# Mutating an antibody Fv against 6-carboxy-5,6,7,8-tetrahydropterin synthase

The target was 6-carboxy-5,6,7,8-tetrahydropterin synthase from a marine sediment metagenome.

Target sequence: MYRVRKEFRFEAAHQLPNHDGKCKNLHGHSYKFEVFIVGNMPLSHAGGPKEGMLIDFYDVTVAAKEIIGLLDHTFLNDTAKAHLDVDVTTAENLAYGLFNFFFRRISHRPIGGIHVEKVRVWETATAYAEYTG

Starting Fv (heavy chain H: and light chain L:, each numbered sequentially): VH: DVQLQESGPSLVKPSQTLSLTCSVTGDSITKGSWSWIRKFPGNRLEYMGYVLYNGSAIYNPSLKSRISITRDTSKNQYYLDLNSVTTEDTATYYCANYFLRYWGQGTLVTVSA VL: DIVLTQSPATLSVTPGNSVSLSCRASQSVGINLHWYQQKSHESPRLLIKAASIRLSGIPSRFSGSGSGTDFTLSINSVETEDFGMYFCQQNFLDIFTFGGGTKLEIK

Predicted complex (target, then binder):
Amino acid sequence: MYRVRKEFRFEAAHQLPNHDGKCKNLHGHSYKFEVFIVGNMPLSHAGGPKEGMLIDFYDVTVAAKEIIGLLDHTFLNDTAKAHLDVDVTTAENLAYGLFNFFFRRISHRPIGGIHVEKVRVWETATAYAEYTG
Amino acid sequence: DVQLQESGPSLVKPSQTLSLTCSVTGDSITKGSWSWIRKFPGNRLEYMGYVLYNGSAIYNPSLKSRISITRDTSKNQYYLDLNSVTTEDTATYYCANYFLRYWGQGTLVTVSA
Amino acid sequence: DIVLTQSPATLSVTPGNSVSLSCRASQSVGINLHWYQQKSHESPRLLIKAASIRLSGIPSRFSGSGSGTDFTLSINSVETEDFGMYFCQQNFLDIFTFGGGTKLEIK
């Protein structure tokens, strides 16, 4: 079983209305998330241009460009609700929503296929939340 | 406060196309993805498919090539077309958002001669 | 397709008693299992999303639990307004699917 990961970033404003601290107010935030993909080496790649590759990162990047295009430079409370089914924009809830988004774009049901293992969303430079399907 | 409302005929003859409209108010349909669901007599629910925020659509394979889901962003409406209907397509049809949080009231469509 | 099997098909209960409704998936859906209530002549109403998250405005007597393949909707102290159909729904894999439903009826 092989694992690969790719990191992505976007900027958005959000608020946590029930929070007791500074996050209850509207503020800008730089978001970082990581998509982890696992699987076996695909037989369809043998002898071809993708030989030795678990996944072409282009496919992950296409999915990432889609969701980032919907979230970047927006009010995340509204856009995360619309596109990720996230009402409260905590790192935990964003990890859940992003996991499902990437899973639906990347994970297929082919025999010996690959899947999204987890998504990690960073709360701070040193703290993160993860969701594993 | 997103609201959805189905409209269209309540009676369709076999072999014809069932065409329904969902009118969405309270938000732009370009900001989300939108579904059609039906409930058969006997309370079985079937997810029919959805149109994405960008206008492309995904369909339940069980409906094969009979189904089309489209939208008109200028009217804030999206549509269901189901071709070559039979009496087995008699059901209550619902429109809903992609995550199935907001539902229309439903419209009963009967397919009979 | 992911098949969702709900049990029991019908559950008769006296108001004030508590009940549990079961939904079993044919393969893991993680926590992507959602519960709906549908009363006569109404559209489905989302009660619980993501296995355990109760929607705003849903009474606290409703709760959900489980992950993977086995899920439970619990209603503590059933009220007369709770009678109707209950459906589970998965959105882990397209195409989304529903369970066959559990009818909750007055004993």

Nothing was tested at the bench, so all structures and binding effects here are computed predictions.

## Round 1: L:Phe92→Arg/L:Leu93→Gly

L:Phe92→Arg/L:Leu93→Gly ranked far worse than the starting design, which remained the template (the best design so far). Both original CDR-L3 side chains had packed against Phe103, on a target helix. The variant could not be placed reliably on the target, plausibly because it had lost that hydrophobic cover.

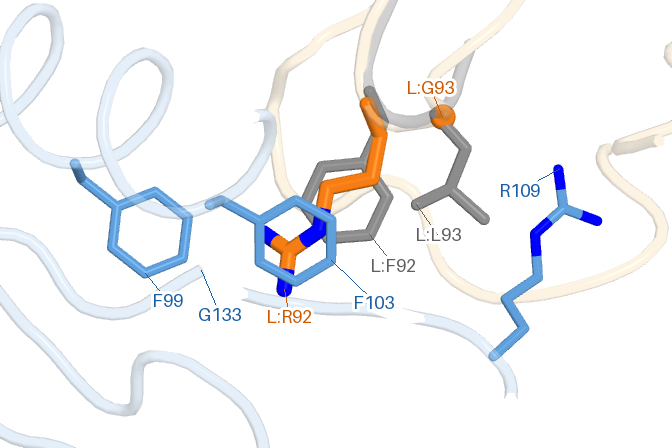
L:Phe92→Arg/L:Leu93→Gly overlaid on the template's pose near target Phe99 and Phe103, with old side chains gray, new ones orange and target residues blue. The close-ups each come from a single predicted structure, whose polar contacts are dashed; only those that persist from model to model count as bonds in the text.

## Round 2: L:Phe92→Arg

With L:Phe92→Arg alone, predicted binding was again much weaker, and no convincing pose emerged. In this background, a flexible, charged side chain apparently could not replace the ring resting on target Phe103.

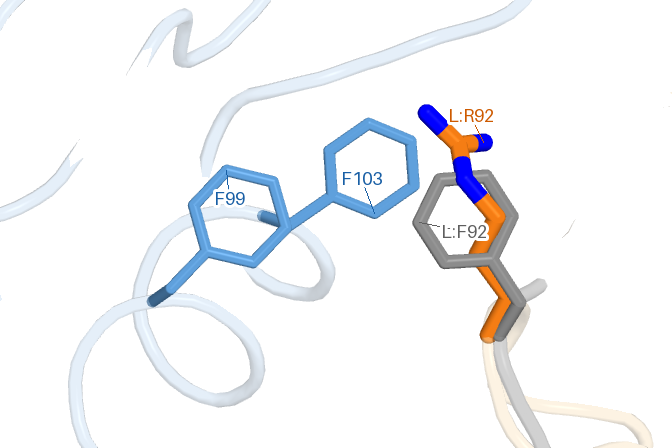
L:Phe92→Arg overlaid on the template's pose beside target Phe99 and Phe103.

## Round 3: L:Leu93→Gly

L:Leu93→Gly by itself was also far inferior by the score, with an uncertain pose. Glycine has no side chain to lay against target Phe103 and may have loosened the loop too. Either half of round 1 was therefore enough for a large loss.

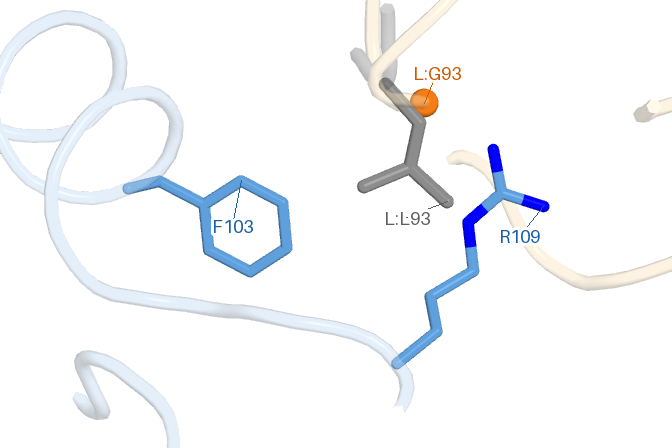
L:Leu93→Gly overlaid on the template's pose near target Phe103 and Arg109.

## Round 4: L:Asn32→Tyr

The predicted effect of L:Asn32→Tyr was strongly negative. This CDR-L1 asparagine had hydrogen-bonded to target Tyr96 and Asn100, both on a helix. The variant had no dependable pose, but a bulky phenol seems unlikely to reproduce the geometry of a short amide that can both donate and accept hydrogen bonds.

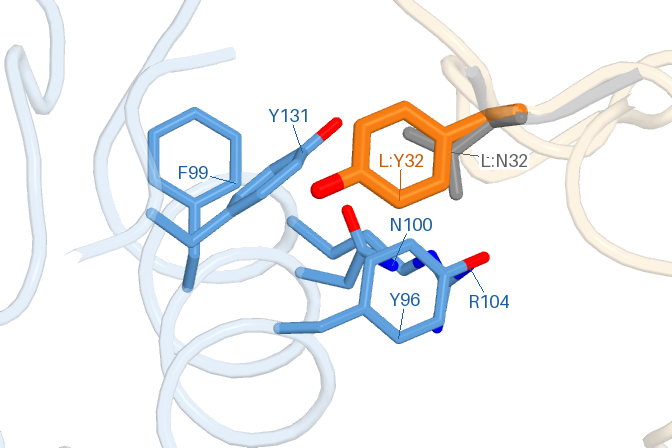
L:Asn32→Tyr overlaid on the template's pose near target Tyr96 and Asn100.

## Round 5: H:Gly32→Ala/H:Asn54→Ser/L:Ile31→Arg

H:Gly32→Ala/H:Asn54→Ser/L:Ile31→Arg ranked better and became the template. In CDR-L1, L:Ile31 had packed on target Tyr96 and Tyr131. The arginine kept the packing on Tyr131, a strand residue, and bonded to it through its own backbone.

H:Ala32 in CDR-H1 only grazed target His83, as the glycine had, and position H:54 in CDR-H2 made no lasting contact before or after. The visible change was at L:31, but none of the mutations was tested alone.

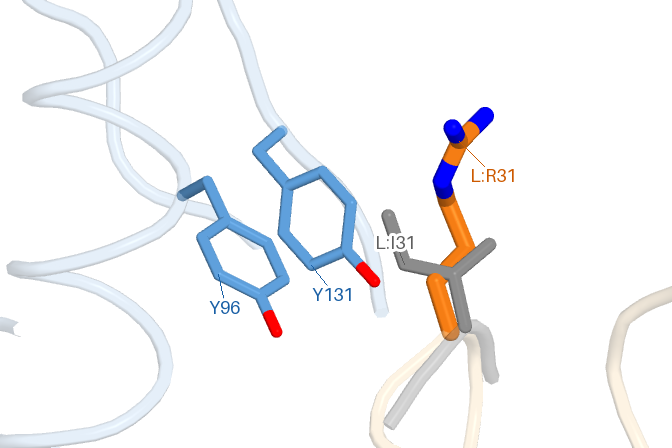
L:Ile31→Arg beside target Tyr96 and Tyr131.

## Round 6: H:Phe99→Leu

H:Phe99→Leu was expected to be a much weaker binder. The CDR-H3 phenylalanine had lain across target His83, Leu84 and Asp85, where a helix runs into a loop. Leucine gave no trustworthy pose, suggesting that this patch needed a broad, flat ring as well as hydrophobicity.

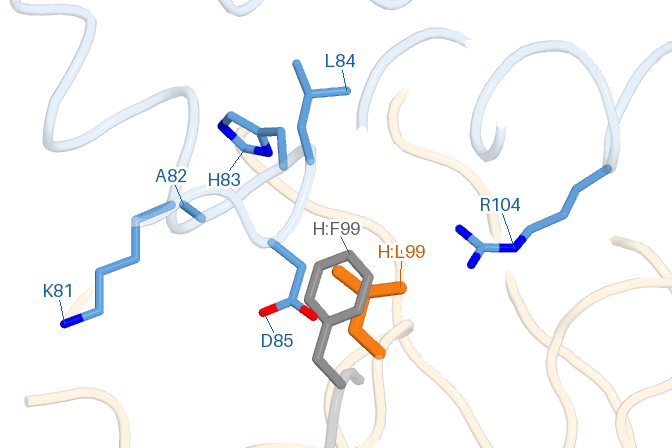
H:Phe99→Leu near target His83, Leu84 and Asp85.

## Round 7: L:Arg31→Val/L:Asn32→Leu/L:Ala50→Lys

L:Arg31→Val/L:Asn32→Leu/L:Ala50→Lys ranked far below the template, and its placement was unresolved. Leucine could not make the side-chain hydrogen bonds of L:Asn32, while a long, charged lysine replaced the CDR-L2 methyl group that had sat against target Tyr96. Valine also displaced the arginine lying on target Tyr131. Any of these could have contributed.

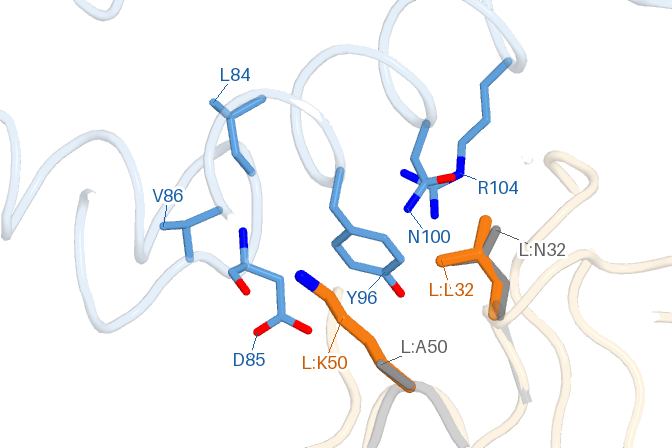
L:Asn32→Leu/L:Ala50→Lys overlaid on the template's pose near target Tyr96 and Asn100.

## Round 8: L:Phe92→Arg

Tried on the round 5 template, L:Phe92→Arg was superior by the score and was carried forward. Where phenylalanine had packed on target Phe103, arginine packed on both target Phe99 and Phe103 and hydrogen-bonded to the backbone of target Gly133. Its long stem and flat guanidinium suit aromatic neighbours with a polar group beyond.

Meanwhile, L:Arg31 lost its bond to target Tyr131, and L:Asn32 stopped packing on target Tyr96. The reversal from round 2 points to a dependence on the round 5 mutations, though the contacts did not show why.

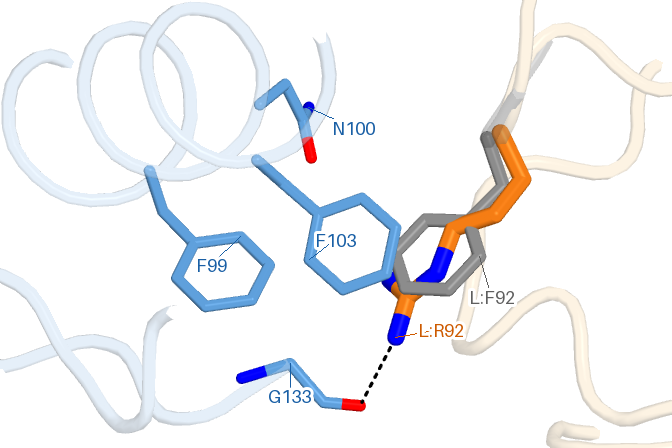
L:Phe92→Arg among target Phe99, Phe103 and Gly133.

## Round 9: H:Tyr53→His/L:Ala50→Ser

Predicted binding was stronger with H:Tyr53→His/L:Ala50→Ser, which became the template. The CDR-H2 histidine kept the tyrosine's hydrogen bond to target Glu66 and its packing on target Leu70 and His83, but no longer packed on Glu66. L:Ser50 stayed against target Tyr96 and added a hydrogen bond to it, a plausible gain for very little extra bulk.

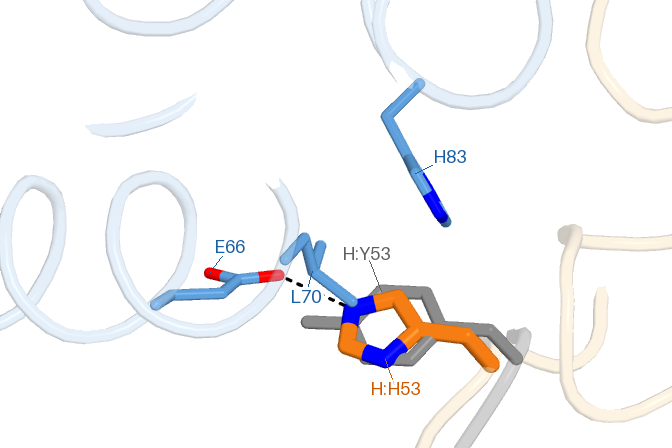
H:Tyr53→His beside target Glu66, Leu70 and His83.

## Round 10: H:Tyr98→Lys/L:Asn91→Ser/L:Phe96→Tyr

H:Tyr98→Lys/L:Asn91→Ser/L:Phe96→Tyr ranked about level with the template and was not kept. L:Ser91 preserved the hydrogen bond to target Arg104, which came from the binder's backbone. H:Tyr98 and L:Phe96 had only brushed that arginine; the new lysine put a like charge near it, and the new tyrosine made no consistent contact.

Elsewhere, H:Arg101 gained a salt bridge to target Asp85 but approached the positive target Lys81, and L:Leu93 lost its packing on target Phe103. Gains and losses may have cancelled.

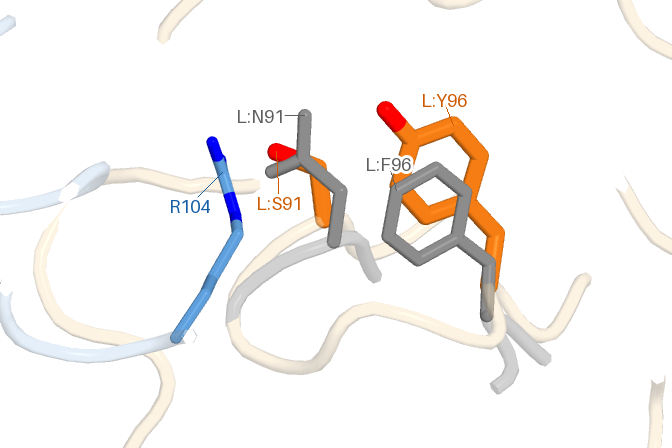
L:Asn91→Ser/L:Phe96→Tyr near target Arg104.

## Round 11: L:Lys49→Arg/L:Ser50→Tyr

L:Lys49→Arg/L:Ser50→Tyr had a large negative predicted effect and left the pose in doubt. The framework lysine had formed salt bridges to target Asp85 and Asp87 and bonded to the Asp85 backbone. Arginine kept the charge in a different shape, while tyrosine was far larger than the serine against target Tyr96. Crowding was a possible cause at either position.

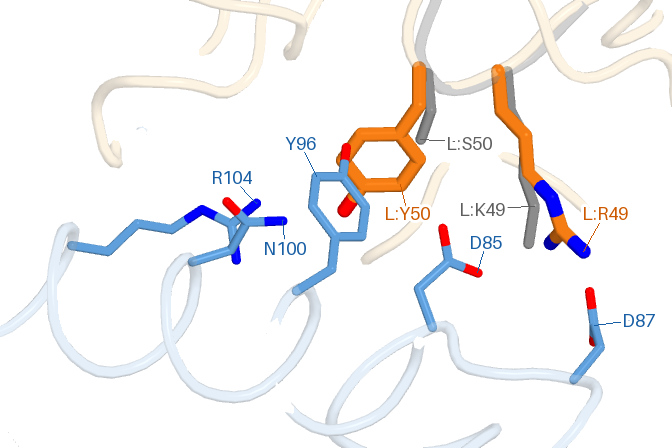
L:Lys49→Arg/L:Ser50→Tyr overlaid on the template's pose near target Asp85, Asp87 and Tyr96.

## Round 12: H:Tyr102→Leu/L:Arg92→Glu

By the score, H:Tyr102→Leu/L:Arg92→Glu was greatly inferior, and no firm pose was found. H:Tyr102 in CDR-H3 had hardly reached target Lys81, so suspicion fell mainly on L:Glu92. A short carboxylate is a poor partner for the faces of target Phe99 and Phe103, although a structural role for the tyrosine could not be excluded.

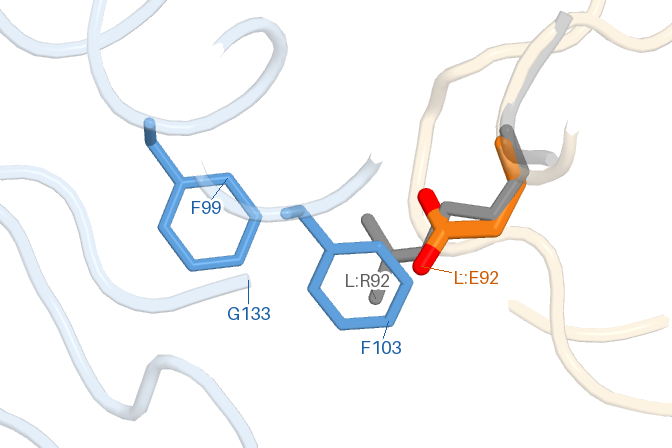
L:Arg92→Glu overlaid on the template's pose near target Phe99, Phe103 and Gly133.

## Round 13: H:Phe99→Arg/L:Gly30→Thr/L:Arg31→Tyr

H:Phe99→Arg/L:Gly30→Thr/L:Arg31→Tyr ranked much worse and could not be positioned with confidence. The two CDR-L1 residues had been marginal in the template, L:Gly30 skimming target Gly133 and L:Arg31 skimming target Tyr96 and Tyr131. Given round 6, losing the ring over target His83, Leu84 and Asp85 was the likeliest cause.

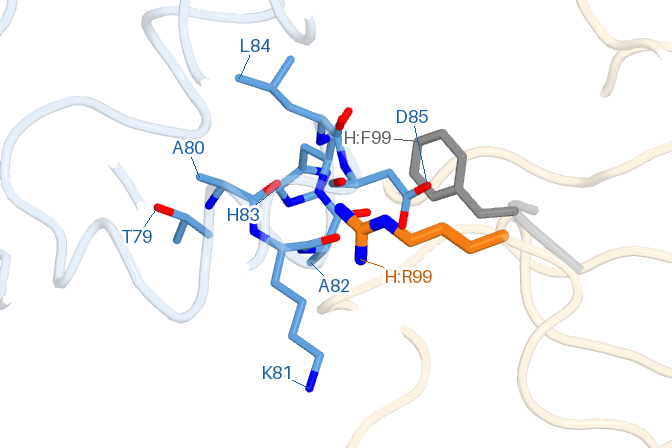
H:Phe99→Arg overlaid on the template's pose near target His83, Leu84 and Asp85.

## Round 14: L:Gly30→Ser/L:Asn32→Gln

For L:Gly30→Ser/L:Asn32→Gln, predicted binding was far weaker. Yet L:Gln32 kept the hydrogen bonds to target Tyr96 and Asn100 and added packing on Asn100. L:Ser30 bonded to target Tyr131, and H:Tyr98 to target Arg104. Only the packing of L:Ser50 on target Tyr96 was lost.

These contacts did not explain so large a drop. The longer amide or the loss of glycine's flexibility may have strained CDR-L1.

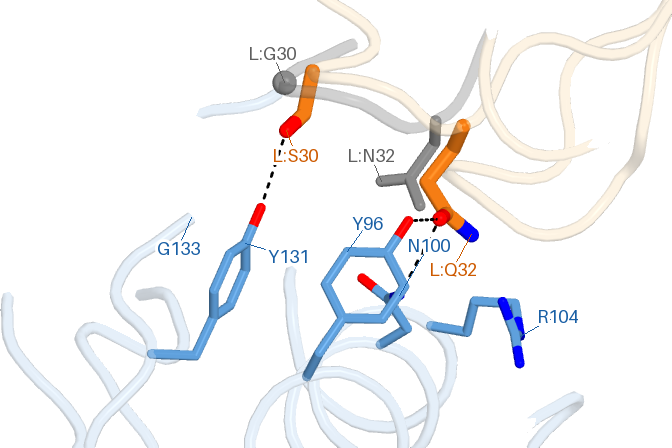
L:Gly30→Ser/L:Asn32→Gln near target Tyr96, Asn100 and Tyr131.

## Round 15: H:Phe99→Val/L:Arg31→Lys/L:Lys49→Ser

H:Phe99→Val/L:Arg31→Lys/L:Lys49→Ser was expected to be a far weaker binder and yielded no credible pose. The L:31 swap was conservative and peripheral. The other two removed both the ring packed on target Asp85 and the charge paired with it and Asp87, probably leaving that loop poorly held.

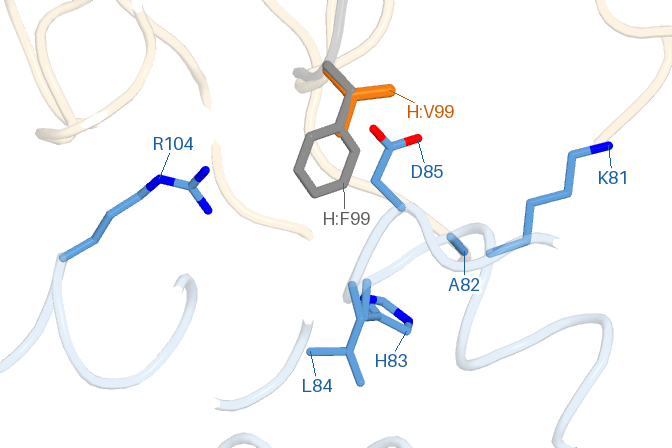
H:Phe99→Val overlaid on the template's pose near target His83, Leu84 and Asp85.

## Round 16: H:His53→Arg

The predicted effect of H:His53→Arg was sharply negative, with no settled pose. Arginine might in principle have paired with target Glu66, but histidine had bonded to that residue while also packing on target Leu70 and His83. A compact ring apparently did both jobs better than a long, flexible cation.

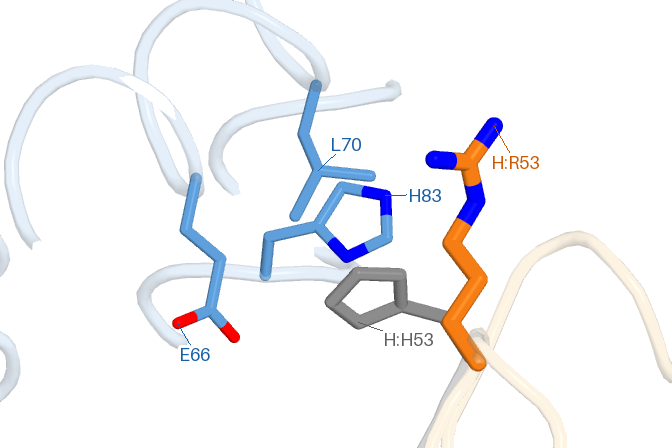
H:His53→Arg near target Glu66, Leu70 and His83.

## Round 17: H:His53→Tyr

The reversion H:His53→Tyr ranked essentially the same, so the template kept histidine. Tyrosine retained the histidine's contacts and packed on target Glu66 again, while L:Arg31 regained packing on target Tyr131. With the two rings about equivalent, the round 9 gain most likely came from L:Ala50→Ser.

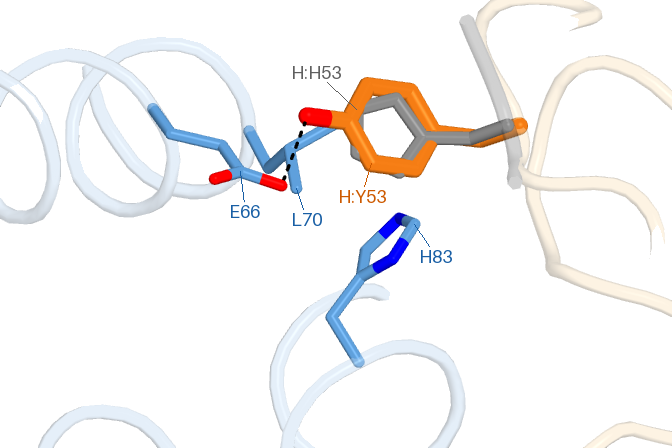
H:His53→Tyr beside target Glu66, Leu70 and His83.

## The resulting design and the target's preferences

The best design was the round 9 template, carrying H:Gly32→Ala/H:Tyr53→His/H:Asn54→Ser and L:Ile31→Arg/L:Ala50→Ser/L:Phe92→Arg. It ranked far better than the start, and its predicted interface was moderately confident.

Final Fv: VH: DVQLQESGPSLVKPSQTLSLTCSVTGDSITKASWSWIRKFPGNRLEYMGYVLHSGSAIYNPSLKSRISITRDTSKNQYYLDLNSVTTEDTATYYCANYFLRYWGQGTLVTVSA VL: DIVLTQSPATLSVTPGNSVSLSCRASQSVGRNLHWYQQKSHESPRLLIKSASIRLSGIPSRFSGSGSGTDFTLSINSVETEDFGMYFCQQNRLDIFTFGGGTKLEIK

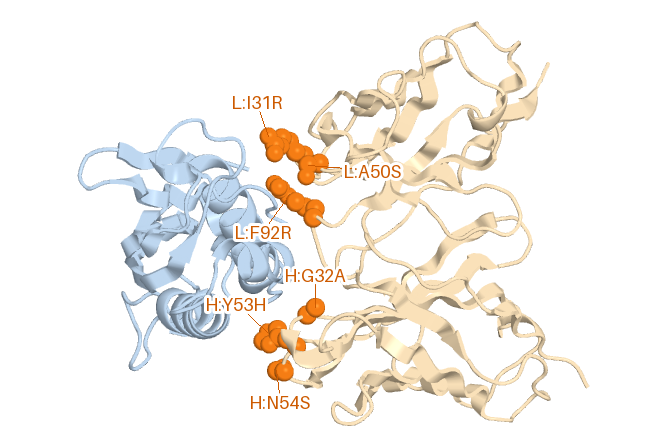
The whole final complex, with the target pale blue, the binder pale orange and side chains that differ from the start as orange spheres.

On the heavy chain, the predictions favored phenylalanine at H:99 over target His83, Leu84 and Asp85. At H:53 they favored a hydrogen-bonding ring, histidine or tyrosine, facing target Glu66 and Leu70.

On the light chain, they favored lysine at L:49 for target Asp85 and Asp87, with small polar side chains around target Tyr96: asparagine at L:32 and serine at L:50. Target Phe103 was best served by leucine at L:93 and arginine at L:92, the latter only with the round 5 mutations present. Backbone hydrogen bonds from H:Lys31 to target His83 and from L:Asn91 to target Arg104 completed the interface.

The predictions argued against replacing H:Phe99, stripping the L:93 side chain, enlarging L:32 or putting arginine at H:53. Bulk at L:50, changes at L:49 and glutamate at L:92 also looked unfavorable, though each was tried only alongside other mutations.